# Fitting a nanobody to the helices and strand of an ABM domain

The surface this nanobody covers is a largely hydrophobic patch where a helical stretch lies beside a β-strand, with a glutamine offering hydrogen bonds among the leucines and valines. It belongs to an ABM domain-containing protein from Eubacteriales. Every structure and binding outcome here is a computed prediction, and nothing has been measured in an assay.

Target: MIIAITSFKTKPGQRSEFVELAQDCIKGTHAEKGNVMYEALLAPEDENTVFYIEQWENLETAVAHLQAPHYLAFSQKSVELRVGEPKVELFNAEKLTPEDFRKIFDNIPKTK

Starting nanobody: QVQLVESGGGLVQAGGSLRLSCAASGSISGANLLGWYRQAPGKQRELVAAIIVGDYILYADSVKGRFTLSRDNAKNTVYLQMNSLKPEDTAVYYCNVVLSLSYWGQGTQVTVSS

Both chains are numbered sequentially, without an antibody numbering scheme. Mutations are always in the binder, and each design is built from and compared with the best design so far.

## The helical patch and the strand

Does L33→Q + Y56→E + L58→N + N96→R reduce binding to the target?

Result: Yes, predicted binding falls sharply, and no reliable pose emerges. In the starting design, L33 in CDR1 rests on target V63, and N96 in CDR3 hydrogen-bonds to target Q67. In CDR2, L58 covers target L59 and L90, while Y56 lies along target V88, E89 and L90, bonding to the strand's backbone. Polar replacements probably suit this greasy surface poorly, though no single mutation can be blamed.

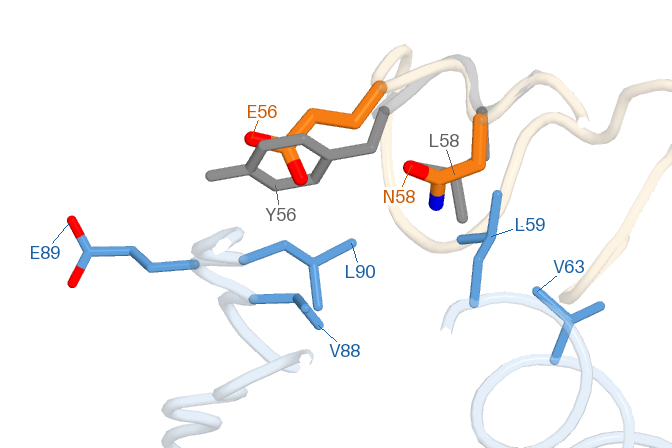
Y56→E and L58→N laid onto the earlier pose near target L59, V88 and L90, with old side chains gray, new ones orange and target residues blue. Here and below, any dashes link polar atoms that lie close in one sampled model; the text counts only contacts that most of the models share.

Does V53→S + Y59→F + L99→G + S102→H weaken the interaction?

Result: No, the modelled interaction tightens, and all four mutations carry forward. In CDR3, L99 only grazed target L72, whereas G99 makes a backbone hydrogen bond to target S75. H102 keeps serine's bond to target Q67 and adds a ring against target L72. In CDR2, S53 still meets target V88, and F59 gives up a faint contact. The binder's N32 also gains a bond to target Y71. The CDR3 contacts are plausible contributors, but neither is tested alone.

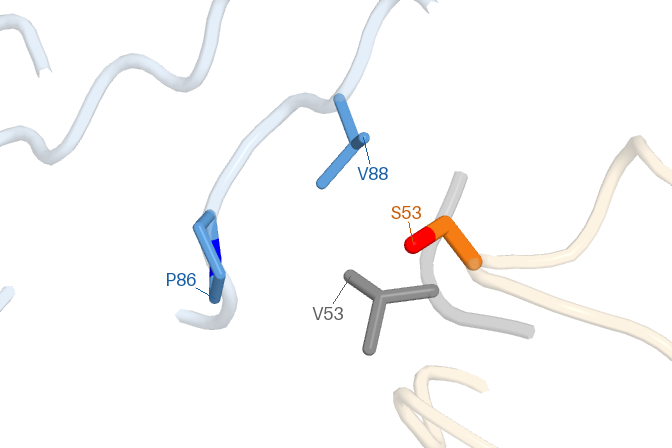
V53→S beside target P86 and V88.

Would dropping S53→V + G99→L + H102→G from the panel mean missing a better binder?

Result: No, predicted binding declines steeply and the pose becomes uncertain. Two mutations restore starting residues, while the third removes the side chain that reached target Q67 and L72. Losing that anchor along with the glycine at target S75 may leave CDR3 with too little grip.

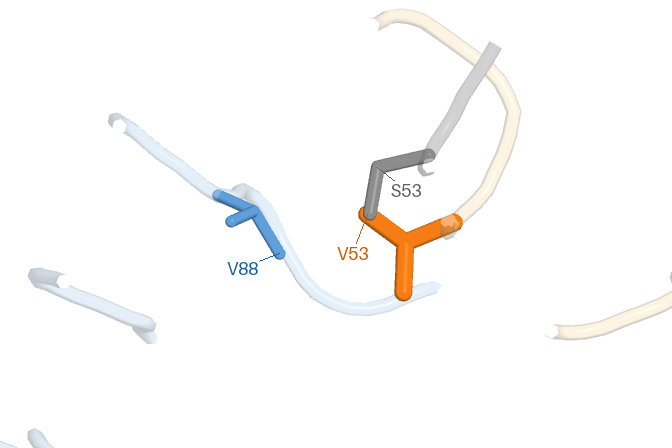
S53→V next to target V88.

What's the call on N32→L: keep, cut or indifferent?

Result: Keep; predicted binding improves, making this the best design so far. N32 in CDR1 hydrogen-bonded to target Y71 and sat against P86. Leucine instead nestles against target L66 and Y71. Although the binder's I52 and S53 lose some packing, burying a hydrophobic side chain here appears to be worth more than the polar bond.

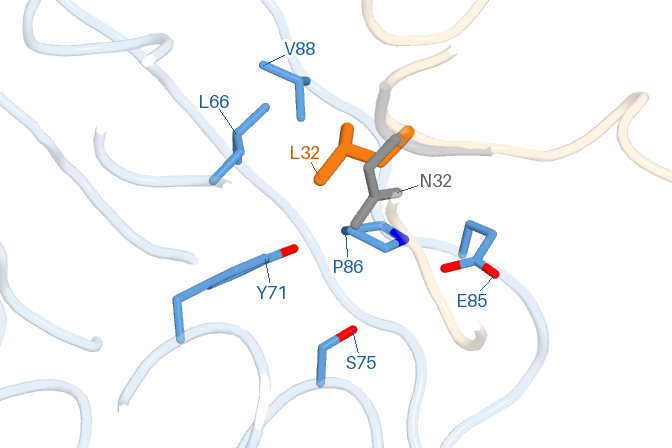
N32→L among target L66, Y71 and P86.

Does I52→F + Y56→L + N96→L improve binding, or is it a liability?

Result: It's a serious predicted liability, with no dependable pose. I52 in CDR2 only brushed target V63 and L66, and a phenyl ring may not fit there. The leucines cannot supply the side-chain hydrogen bonds that Y56 and N96 offered to target L90 and Q67. Extra hydrophobicity alone is apparently not enough.

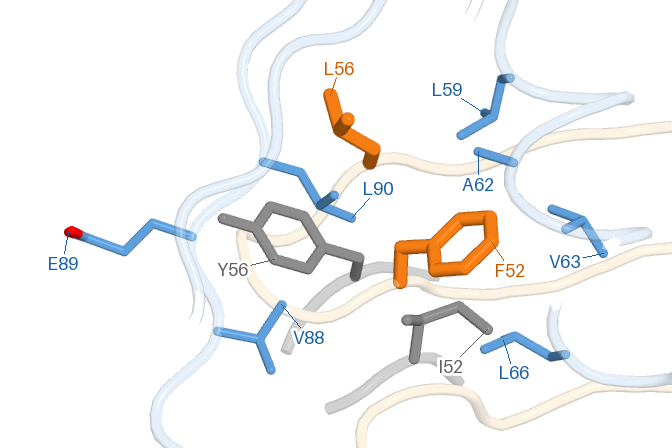
I52→F and Y56→L near target V63, L66 and L90.

## CDR3 and the loop before the strand

Does G99→A reduce binding to the target?

Result: Yes, it is predicted to. The backbone bond to target S75 survives and the binder's L101 gains contact with target Q76, but neighbouring S100 loses a hydrogen bond to target E85. Even a methyl group may crowd this turn or restrict a backbone shape that glycine adopts easily.

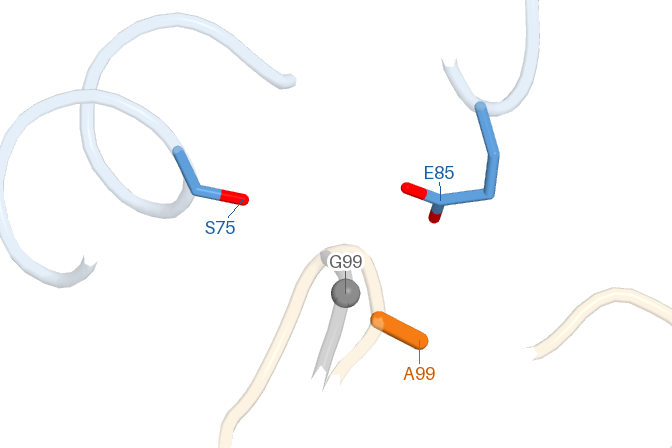
G99→A between target S75 and E85.

Does G30→H + L32→I + N96→D weaken the interaction?

Result: Yes, the modelled interaction weakens greatly. H30 in CDR1 skims target E85, as glycine did. I32 keeps target L66 but trades Y71 for P86, and D96 still bonds to target Q67. These modest shifts don't fully explain the drop, though lost packing on Y71 and a new charge in the interface are both candidates.

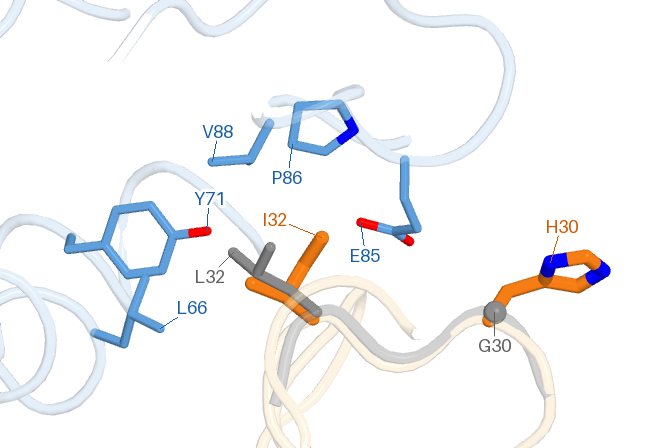
L32→I and G30→H near target L66, Y71, E85 and P86.

Would dropping L101→F mean missing a better binder?

Result: No, it is predicted to bind about the same, and L101 stays. Neither side chain at this CDR3 position holds a lasting contact with the target. The binder's S100 gains a hydrogen bond to target R82, with no evident benefit.

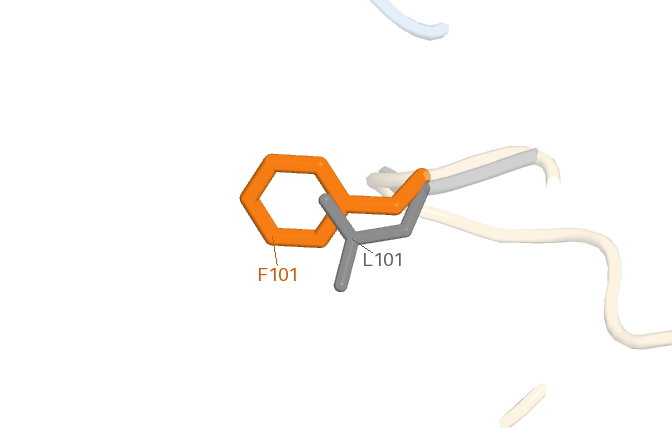
L101→F, with no target residue close enough to be drawn.

What's the call on G30→D + L33→Q + N96→I + G99→S: keep, cut or indifferent?

Result: Cut; predicted binding is far worse, and the model finds no convincing pose. Q33 puts a polar group where leucine covered target L66, and I96 cannot bond to target Q67 through its side chain. D30 may bring like charges together at target E85, while S99 enlarges the glycine at target S75. Any of these could contribute.

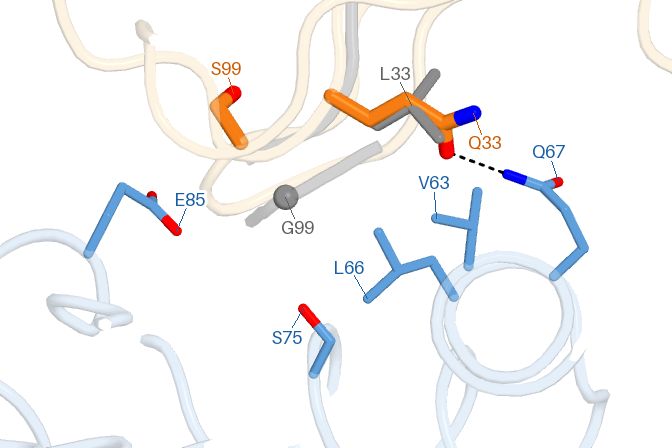
L33→Q and G99→S near target L66, Q67, S75 and E85.

Does G30→N + S53→V + G99→A + S100→G improve binding, or is it a liability?

Result: It's a large predicted liability, and the binder shifts position. N30 remains peripheral, and V53 gains packing on target V88 and L90. A99 loses the bond to target S75. G100 bonds through its backbone to target S75 and R82, replacing serine's contacts with V79 and E85. The binder's L32 also slips off target Y71, so the new contacts seem to come at the expense of a better overall fit.

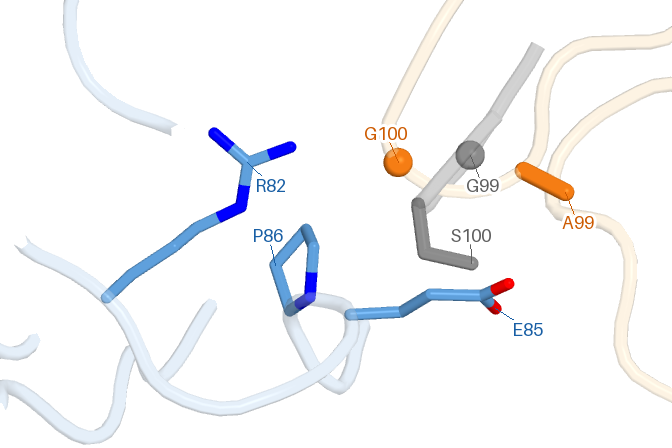
S100→G and G99→A near target R82, E85 and P86, with the old binder laid onto the new pose.

## Around target L66, Q67 and L90

Does L33→Y + N96→I + G99→H reduce binding to the target?

Result: Yes, predicted binding drops heavily, leaving no trustworthy pose. Rings replace the leucine on target L66 and the glycine at target S75, and asparagine's bond to target Q67 is given up. Crowding and the missing polar partner are both reasonable explanations.

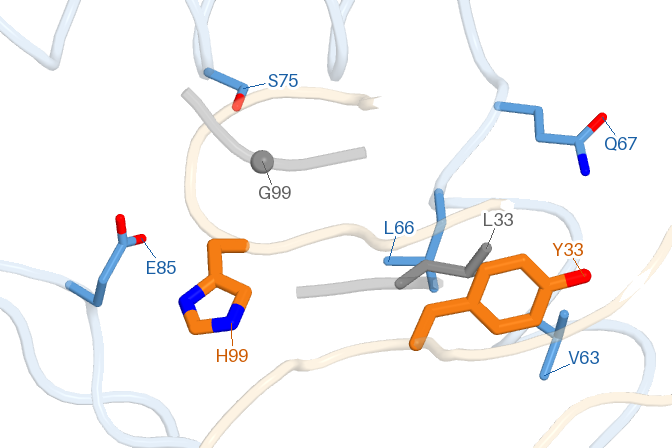
L33→Y and G99→H near target L66, Q67, S75 and E85.

Does Y56→S weaken the interaction?

Result: No, the modelled interaction is essentially unaffected, and Y56 is retained. Serine loses both the packing on target L90 and the bond to its backbone. Meanwhile the binder's L32 and I52 settle on target V88, and framework L47 on target V63, which may compensate. The tyrosine is more dispensable than its contacts suggest.

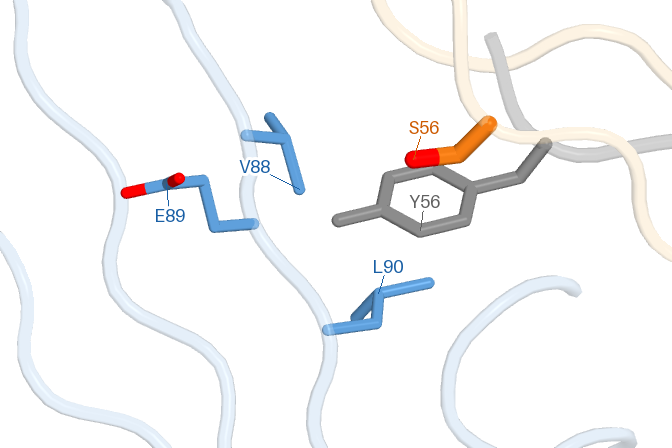
Y56→S beside target V88, E89 and L90.

Would dropping V98→A mean missing a better binder?

Result: No, predicted binding declines. V98 in CDR3 lightly touches target L66, Q67, Y71 and L72, while alanine reaches only the first two. Valine probably fills a hollow in which several light contacts add up.

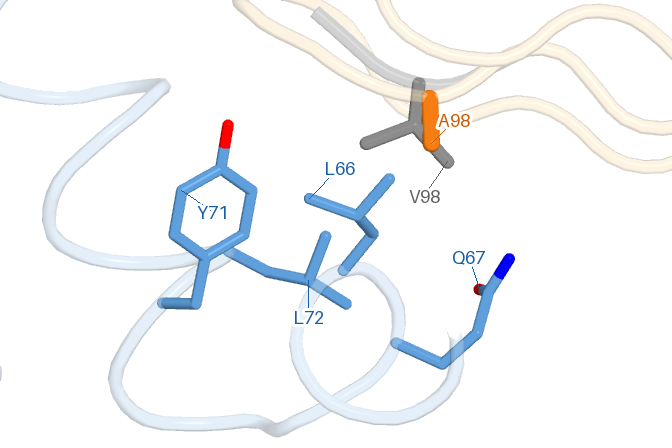
V98→A facing target L66, Q67, Y71 and L72.

What's the call on V98→P: keep, cut or indifferent?

Result: Cut; predicted binding is much worse, and no pose is well supported. Proline is close to valine in size, but it constrains the backbone and lacks an amide hydrogen. It may distort the stretch of CDR3 that presents G99 to target S75.

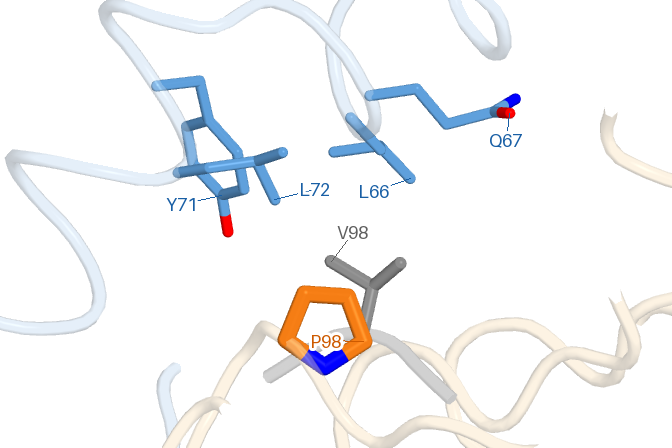
V98→P near target L66, Q67, Y71 and L72.

## CDR2 and CDR3 together

Does Y56→R + N96→R + V98→Y + S100→G improve binding, or is it a liability?

Result: It's a major predicted liability, without a credible pose. Long, charged arginines replace the binder's partners for target L90 and Q67, and G100 removes the side chain near target V79 and E85. Tyrosine may also overfill valine's hollow. Their separate effects cannot be untangled.

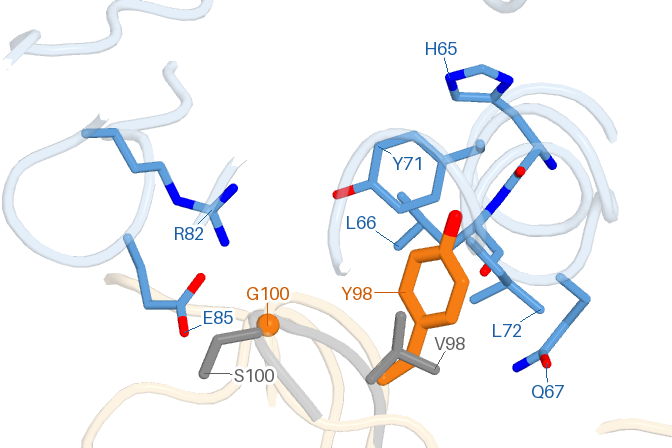
V98→Y and S100→G laid onto the earlier pose near target L66, Y71, R82 and E85.

Does L58→I + S100→G + L101→F reduce binding to the target?

Result: No, predicted binding increases, and all three mutations are kept. I58 holds leucine's contact with target L59 and adds V63. G100 gives up serine's packing on target V79 and its side-chain bond to E85, but keeps the backbone bond. F101 just brushes target Q76, and the binder's S53 regains packing on target V88. L101→F was neutral alone, so the gain probably involves the other mutations or the combination.

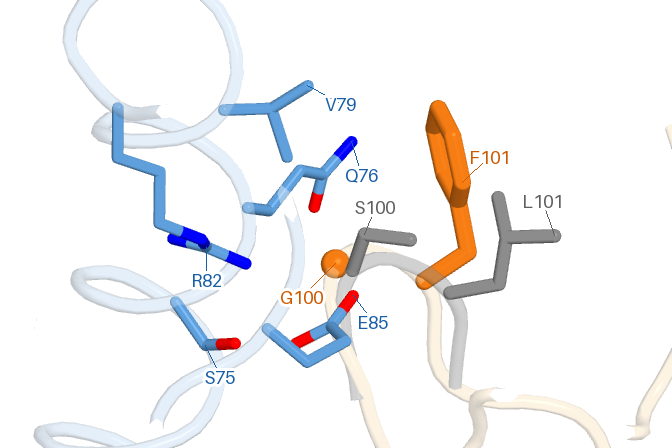
S100→G and L101→F near target Q76, V79 and E85.

## What this target wants

That last design is the best overall, with a confidently modelled interface and far better predicted binding than the start. It carries N32→L + V53→S + L58→I + Y59→F + L99→G + S100→G + L101→F + S102→H.

Final nanobody: QVQLVESGGGLVQAGGSLRLSCAASGSISGALLLGWYRQAPGKQRELVAAIISGDYIIFADSVKGRFTLSRDNAKNTVYLQMNSLKPEDTAVYYCNVVGGFHYWGQGTQVTVSS

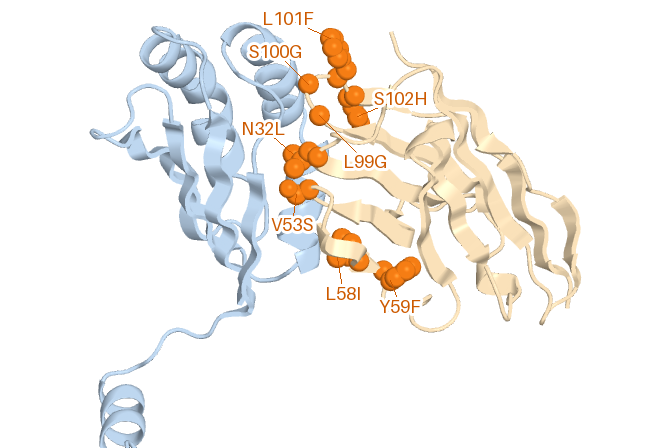
The whole final complex, with the target pale blue, the binder pale orange and side chains that differ from the start as orange spheres.

The predictions favor aliphatic side chains over the hydrophobic patch: binder L32 on target L66, Y71 and P86, L33 on target L66, I58 on target L59 and V63, and V98 in the adjoining hollow. Single mutations directly support leucine at 32 and valine at 98.

Target Q67 is met by hydrogen-bonding partners, namely binder N96, H102 and framework Y37. Binder G99 and G100 use their backbones to reach target S75 and E85, and glycine is the preferred residue at 99. Along the strand, binder S53 and Y56 bond to the backbone of target V88 and L90, although 56 tolerates serine and, back in CDR3, 101 accepts leucine or phenylalanine.

The predictions argue against adding a side chain at 99, and against alanine or proline at 98. Replacing L33 or N96 also looks risky: every design that did so fared far worse, though always with other mutations alongside.